Engineer: The target is the major cold shock protein.

Target sequence: MTQGTVKWFNAEKGYGFISQDNGPDVFAHFSAIQSDGFKSLNEGDKVMFNIEEGQRGLQAVNITTLA

Starting minibinder sequence: DRALRFLREQFEELSPDQLDRLLRYMARYPIAGREVLEEQIEEAEDLPEEVAREARELIERYFEDEGSAEERFRRYRQFMRYHLGLQ

Predicted starting complex, target first:
């Protein structure tokens, strides 16, 4: 599990990027957000997530917002 | 051109810095980049099928996987500036 901060997220387009303290920005697709309701993030949100690395690059999965 | 207008609408809300970051990601990972664009077309429920087809042709023409990431980034940025009128 990694912690990061939402750099930006466009809810209409369904994607954005999460910044890490000691790592590259990680792409975030709305489908990776762990929520039963509206799947979105806000700039500056603190989040926990896992990173998948593959042909599609570094992508965030299992994204949860911290209260 | 309706297809060009549609594509411009997918990016015009991004700040120049946000657009630059997205284009660098797409150039580095072209498979993921094409998936982002194809998803925008698929989720556009009001998009006429003719326009969707034309938009896909533009994506195939200007977002090909050829070259280095630097070469792809330059082509993507030139497309945004020249054909879409974006920074």
């Amino acid at each position: 599990m990694t912690q990061g901060t939402v750099k930006w997220f466009n809810a209409e387009k369904g994607y954005g990027f999460i910044s890490q303290d000691n790592g590259p920005d990680v792409f975030a697709h709305f489908s990776a957000i762990q929520s039963d309701g509206f799947k979105s993030l806000n700039e500056g949100d603190k989040v926990m997530f896992n990173i998948e690395e593959g042909q599609r690059g570094l992508q965030a999965v299992n994204i949860t917002t911290l209260a | 051109d309706r297809a060009l207008r549609f594509l411009r609408e997918q990016f015009e809300e991004l700040s120049p810095d946000q657009l630059d970051r997205l284009l660098r990601y797409m150039a580095r990972y072209p498979i993921a980049g094409r998936e982002v664009l194809e998803e925008q077309i698929e989720e556009a429920e009001d998009l006429p099928e003719e326009v969707a087809r034309e938009a896909r042709e533009l994506i195939e023409r200007y977002f090909e996987d050829e070259g280095s990431a630097e070469e792809r980034f330059r082509r993507y940025r030139q497309f945004m500036r020249y054909h879409l009128g974006l920074q």

Analyst: All structures and binding effects discussed here are computed rather than measured.

Engineer: The binder's Y25, on helix 2, rests against the target's F17 and F27 and hydrogen-bonds to its Q59 and the backbone of its R56. What does Y25->V do to binding strength?

Analyst: Predicted binding strength decreases sharply, so the starting design stays. The mutant has no reliable placement on the target. Valine is probably too short to cover the two aromatic rings, and it has no hydroxyl for hydrogen bonding.

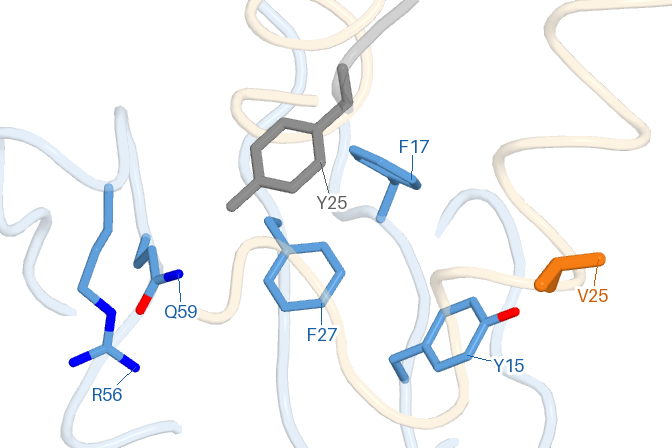
Y25->V is overlaid on the earlier pose, with the old side chain gray, the new one orange, and target residues Y15, F17, F27, R56 and Q59 blue. In every panel, a dashed line is a polar contact in that particular model; the text goes by what most predictions agree on, which may be fewer bonds.

Engineer: On the same helix, R21 forms a salt bridge with target D25 but lies near the positive target K7. How does predicted affinity change with R21->W?

Analyst: It falls, and the mutation is dropped. The new contacts are uncertain, but a bulky, rigid indole may be a poor match for a spot bordered by charged side chains.

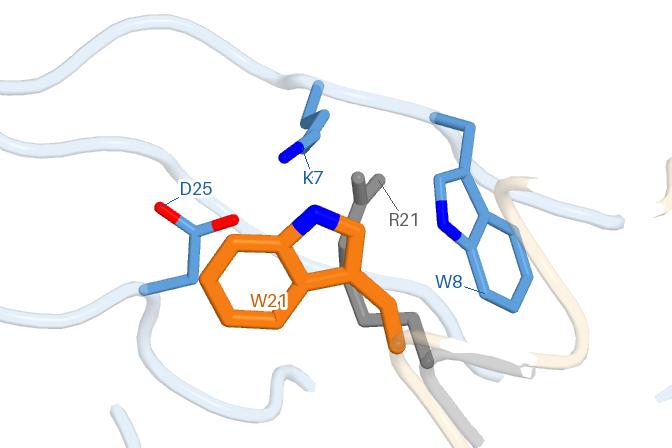
R21->W is shown with target residues K7, W8 and D25.

Engineer: E43, on the binder's helix 3, only grazes target F30. Does E43->R give the target a stronger partner than the starting design?

Analyst: Yes, a stronger one is predicted, and it becomes the best design so far. R43 hydrogen-bonds to the backbone of target E12, while binder R21 now packs against target D25. Arginine likely helps because it is long and can donate a hydrogen bond to a backbone carbonyl, which glutamate cannot.

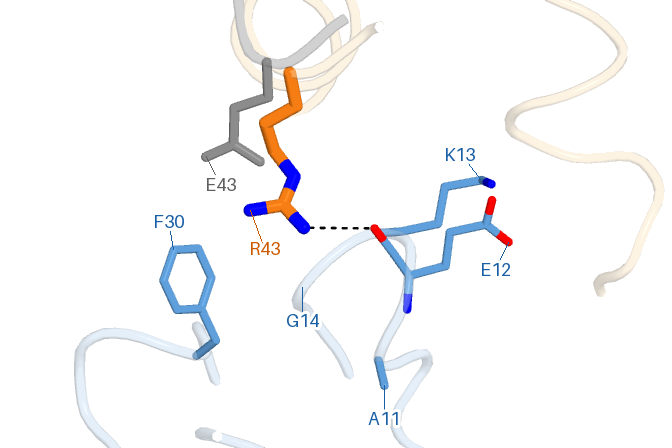
E43->R is shown with target residues E12, K13, G14 and F30.

Engineer: With R43 in place, what is the impact of E64->G on binding strength? E64 sits in a binder loop and has no steady contact with the target.

Analyst: Computed binding strength is essentially unaffected, so E64 stays. Glycine makes no lasting contact either, which probably explains the result. Binder R21 loses its packing against target D25, at no evident cost.

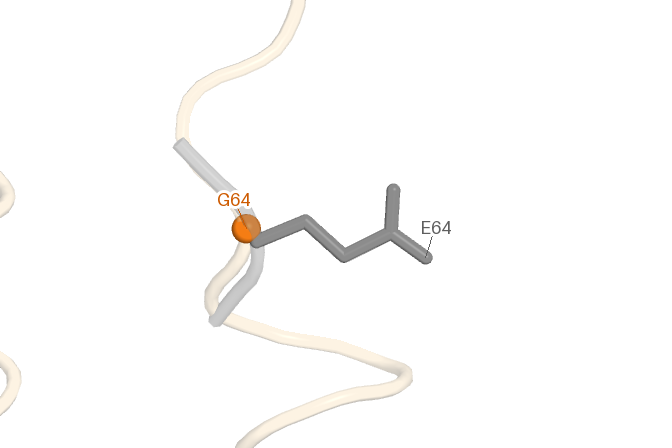
E64->G is shown with no target residue close enough to draw.

Engineer: Q18, on the binder's helix 2, lies against target W8. What happens to affinity with Q18->M?

Analyst: Predicted affinity falls steeply, and Q18 is kept. No dependable binding arrangement emerges. Methionine is similar in size to glutamine, so the polar amide may matter, although the contact with target W8 does not by itself explain so large a loss.

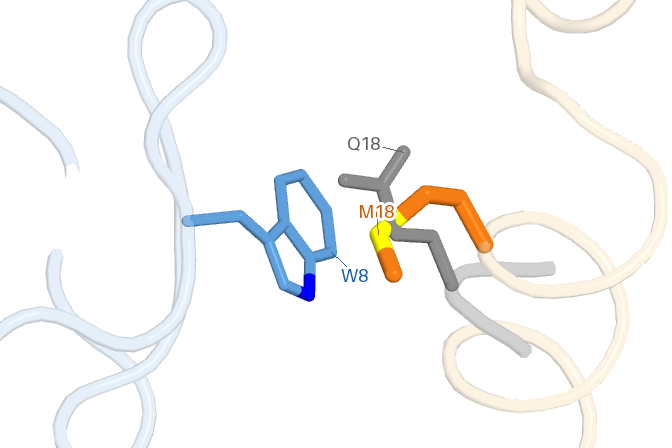
Q18->M is shown beside target residue W8.

Engineer: Binder R43 hydrogen-bonds to the backbone of target E12. Does R43->V make a stronger partner than the best design so far?

Analyst: No, it is predicted to make a weaker one, so arginine stays. V43 has no persistent contact with the target. A short, nonpolar side chain presumably cannot reach that loop, and it has no way to replace the hydrogen bond.

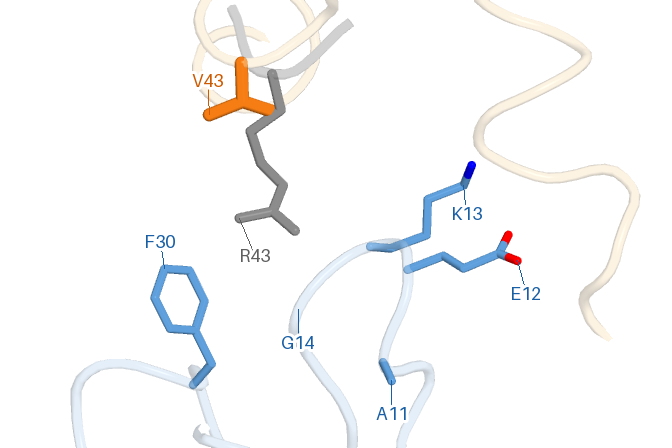
R43->V is shown with target residues E12, K13, G14 and F30.

Engineer: In the best design so far, Q10 on helix 1 just brushes the target's K13 and Y15. How does Q10->Y affect binding strength?

Analyst: Modelled binding strength decreases greatly, and Q10 remains. The mutant cannot be placed with confidence. Such light contacts say little about the cause, though there may be too little room here for an aromatic ring.

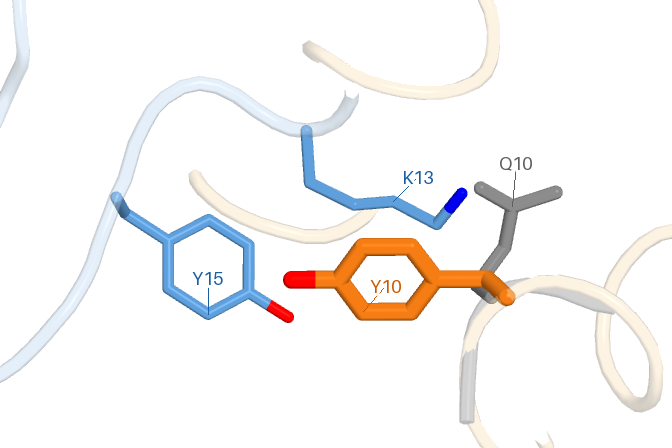
Q10->Y is overlaid on the earlier pose beside target residues K13 and Y15.

Engineer: Binder Y25 covers the target's F17 and F27 and hydrogen-bonds to its R56 backbone and Q59. What change in affinity follows from Y25->I?

Analyst: Predicted affinity falls a long way, so tyrosine is retained. How this mutant would sit is unclear. Isoleucine is larger than valine, but that extra bulk apparently cannot stand in for a flat ring with a polar tip.

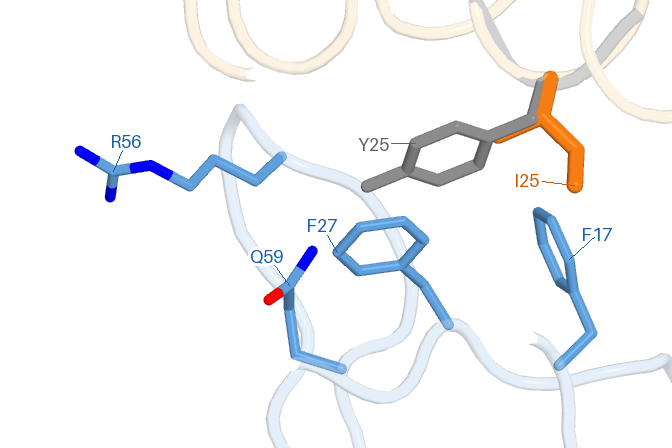
Y25->I is overlaid on the earlier pose with target residues F17, F27, R56 and Q59.

Engineer: E39, on the binder's helix 3, leans on target H29 and hydrogen-bonds to it. Does the target get a stronger partner from E39->K?

Analyst: No, a far weaker one is expected, and E39 stays. There is no trustworthy model of the new contacts. Lysine replaces a negative hydrogen-bond acceptor with a positive donor, which probably spoils the pairing with the histidine.

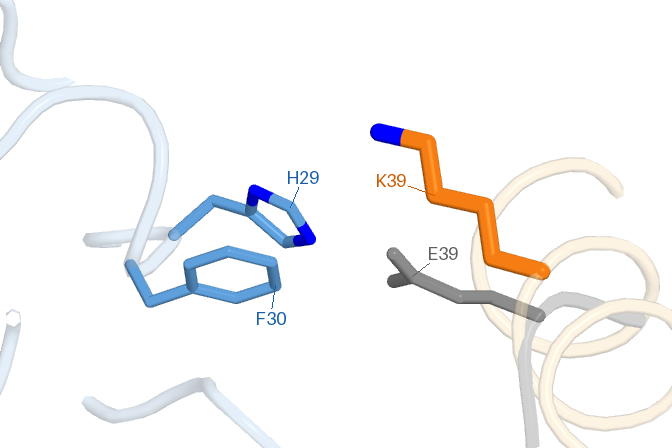
E39->K is shown with target residues H29 and F30.

Engineer: Back at binder Q18, which touches target W8, what does Q18->L do to binding strength?

Analyst: It decreases heavily in the prediction, so glutamine is kept. The bound arrangement is unresolved. Leucine might seem a natural neighbour for tryptophan, but together with methionine it suggests that a hydrophobic side chain is not enough here.

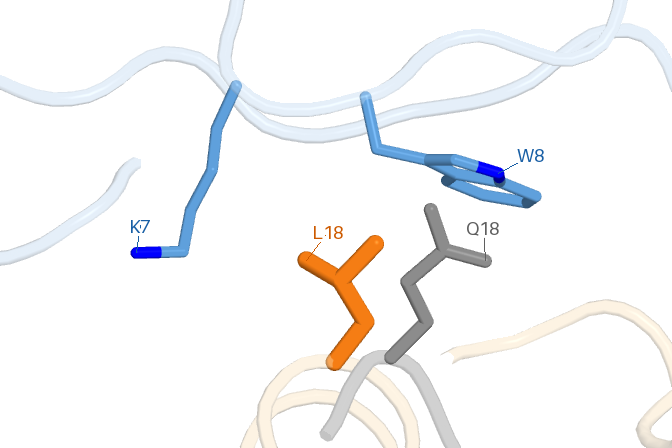
Q18->L is shown with target residues K7 and W8.

Engineer: How does affinity respond to Y25->L? It replaces the binder ring that meets the target's F17 and F27, along with the hydroxyl near its R56 and Q59.

Analyst: Predicted affinity falls sharply, and Y25 stays. This mutant also lacks a well-defined position. Leucine suits a helix better than valine or isoleucine does, so the shared problem is more likely the missing ring and hydrogen bonds. These mutants do not separate the two.

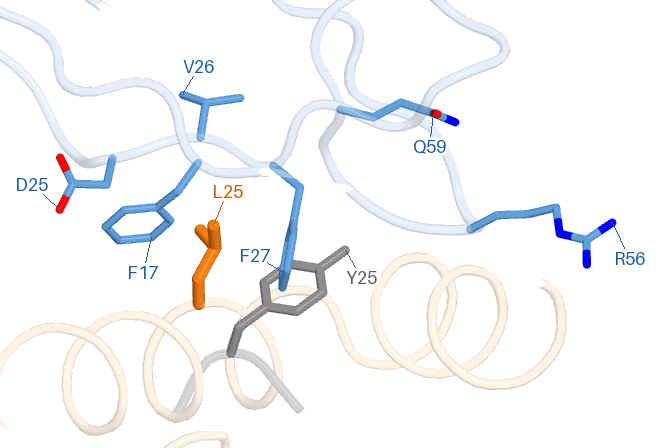
Y25->L is shown with target residues F17, D25, F27, R56 and Q59.

Engineer: Y29, in the binder loop between helices 2 and 3, lies against the target's R56 and G57. Is the Y29->D mutant a stronger partner?

Analyst: No, it is predicted to be much weaker, and Y29 is retained. Its contacts cannot be assigned reliably. Aspartate could in principle pair with arginine, but this target loop seems to need the broad surface that tyrosine offers.

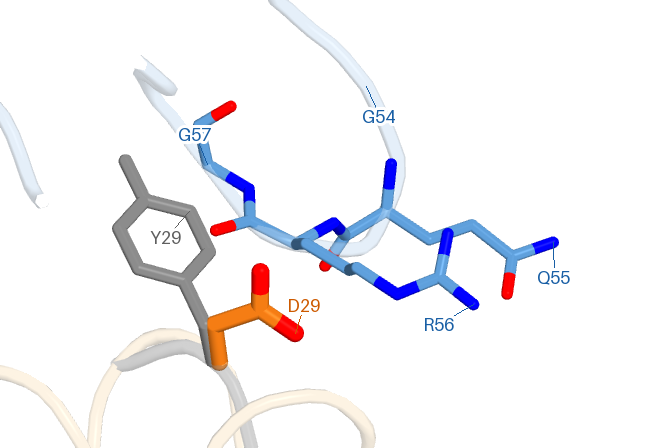
Y29->D is overlaid on the earlier pose with target residues G54, Q55, R56 and G57.

Engineer: Binder E39 has both packing and a hydrogen bond with target H29. What is the effect of E39->S on binding strength?

Analyst: Computed binding strength decreases greatly, so the mutation is set aside. No convincing complex emerges. Serine can form hydrogen bonds, but it is uncharged and probably too short to reach the histidine.

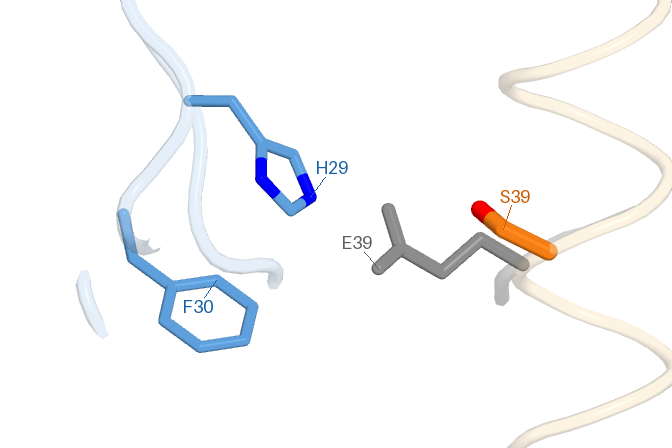
E39->S is shown with target residues H29 and F30.

Engineer: And how does affinity change with E39->D, at that same contact with target H29?

Analyst: Predicted affinity holds about steady, and the best design so far keeps E39. D39 preserves the hydrogen bond to target H29 but not the packing. Binder E13 also loses a hydrogen bond to target N10, and binder R21 its packing against target D25. Set beside lysine and serine, this suggests that what counts is a carboxylate within reach of the histidine.

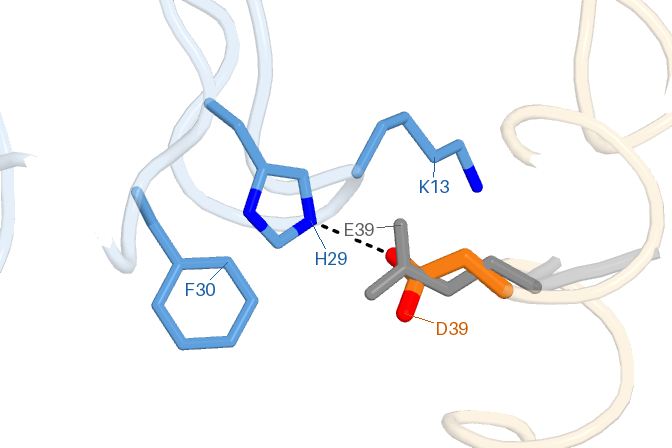
E39->D is shown with target residues K13, H29 and F30.

Engineer: Q18->W puts an aromatic ring where the binder's glutamine meets target W8. Does that give the target a stronger partner?

Analyst: No, a far weaker one by prediction, so Q18 remains. The placement is too uncertain to show any ring stacking. With methionine, leucine and tryptophan all faring badly, the position appears to favor glutamine's slim shape and polar end.

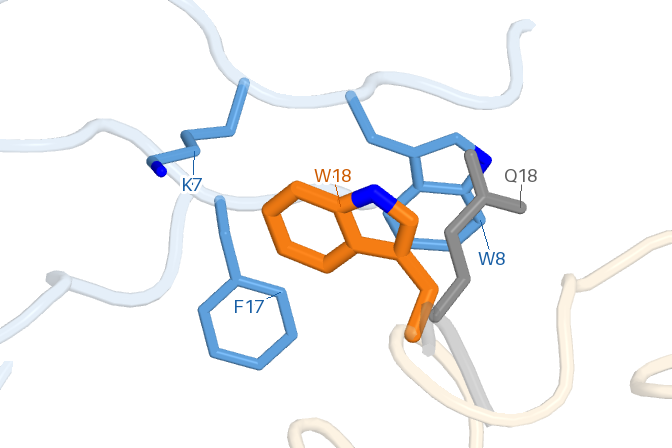
Q18->W is shown with target residues K7, W8 and F17.

Engineer: In the best design so far, R21 packs against the target's F17 and D25. What impact does R21->Q have on binding strength?

Analyst: Predicted binding strength increases greatly, and this mutant, which also carries R43, becomes the best design so far. Q21 packs against the target's K7 and F17 and hydrogen-bonds to its W8 and D25, though binder V36 loses contact with target F27. A neutral amide can both donate and accept hydrogen bonds, which likely lets it satisfy both partners without placing a positive charge near target K7.

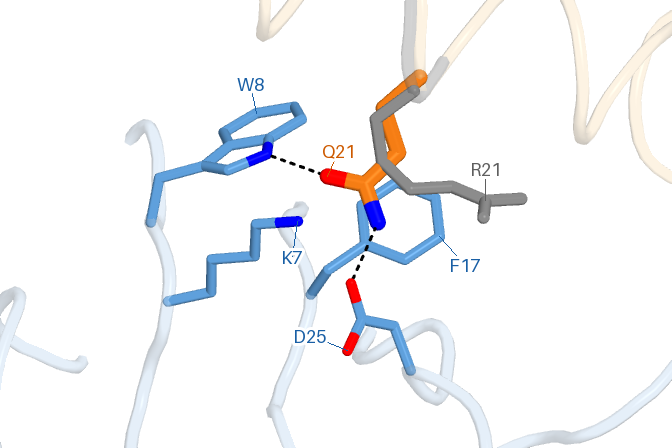
R21->Q is shown with target residues K7, W8, F17 and D25.

Engineer: With Q21 and R43 in place, the binder's loop residue E64 still has no steady target contact. What does E64->G do to affinity now?

Analyst: Predicted affinity is about level, so E64 stays. G64 does not engage the target either. Binder V36 regains target F27, while binder R43 loses a hydrogen bond to the backbone of target K13. Position 64 is probably too far from the interface to matter much.

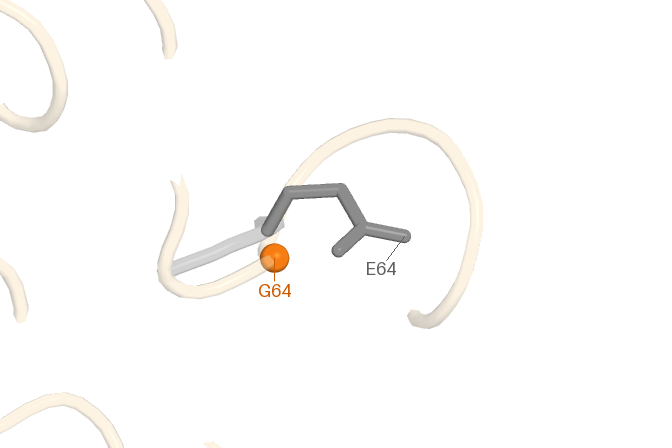
E64->G is shown without target residues, as none lies close enough.

Engineer: L22, on the binder's helix 2, sits against target Y15. Does L22->Y make a stronger partner than the best design so far?

Analyst: No, the modelled partner is much weaker, and L22 is kept. Y22 touches both Y15 and F27 of the target, and binder V36 regains target F27. However, binder Q21 loses its packing with target K7, binder E39 its packing with target H29, and binder Q40 its hydrogen bond to the target's K13 backbone. The larger ring may gain local contact at the price of shifting the rest of the interface.

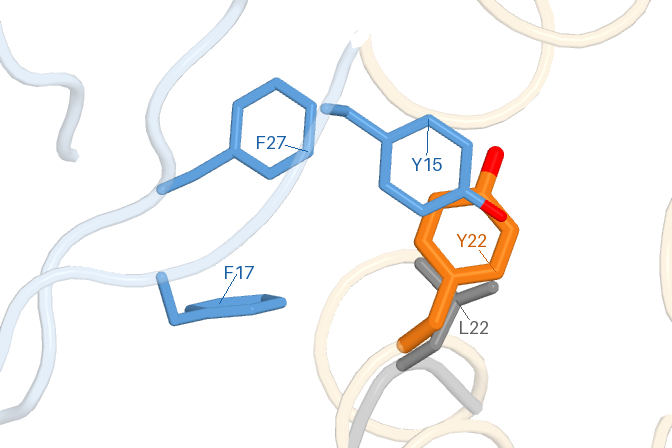
L22->Y is shown with target residues Y15, F17 and F27.

Engineer: Which design is best overall?

Analyst: The one carrying R21->Q + E43->R. It is predicted to bind far better than the start, and its interface is modelled with confidence.

Final sequence: DRALRFLREQFEELSPDQLDQLLRYMARYPIAGREVLEEQIERAEDLPEEVAREARELIERYFEDEGSAEERFRRYRQFMRYHLGLQ

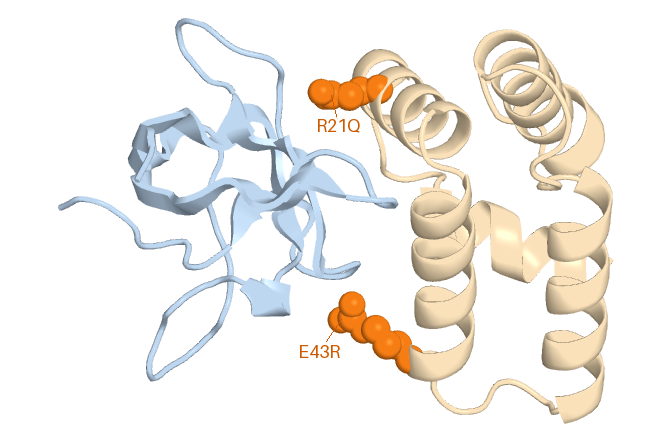
The whole final complex is shown with the target pale blue, the binder pale orange, and the side chains changed by R21->Q + E43->R as orange spheres.

Engineer: What does this target want from a binder?

Analyst: The predictions favor a close fit over the target's aromatic strand residues W8, Y15, F17 and F27, with hydrogen bonds around them. The binder's helix 2 carries much of this. Tyrosine at 25 combines ring packing with hydrogen bonding, leucine at 22 fits against target Y15, and glutamine at 18 lies on target W8. At 21, a neutral amide links the target's W8 and D25.

Around that core, the predictions favor tyrosine at binder position 29 against the target's R56 and G57, a carboxylate of either length at 39 for target H29, and arginine at 43 to reach the backbone of the target's E12 and K13. Binder position 64 accepts glutamate or glycine about equally.

They disfavor aliphatic side chains at binder position 25, hydrophobic replacements at 18, and large rings at 10, 21 or 22. Aspartate at 29, lysine or serine at 39, and valine at 43 also lower predicted affinity. Although the target surface is rich in aromatic rings, the computed gains come from polar side chains that find hydrogen-bond partners.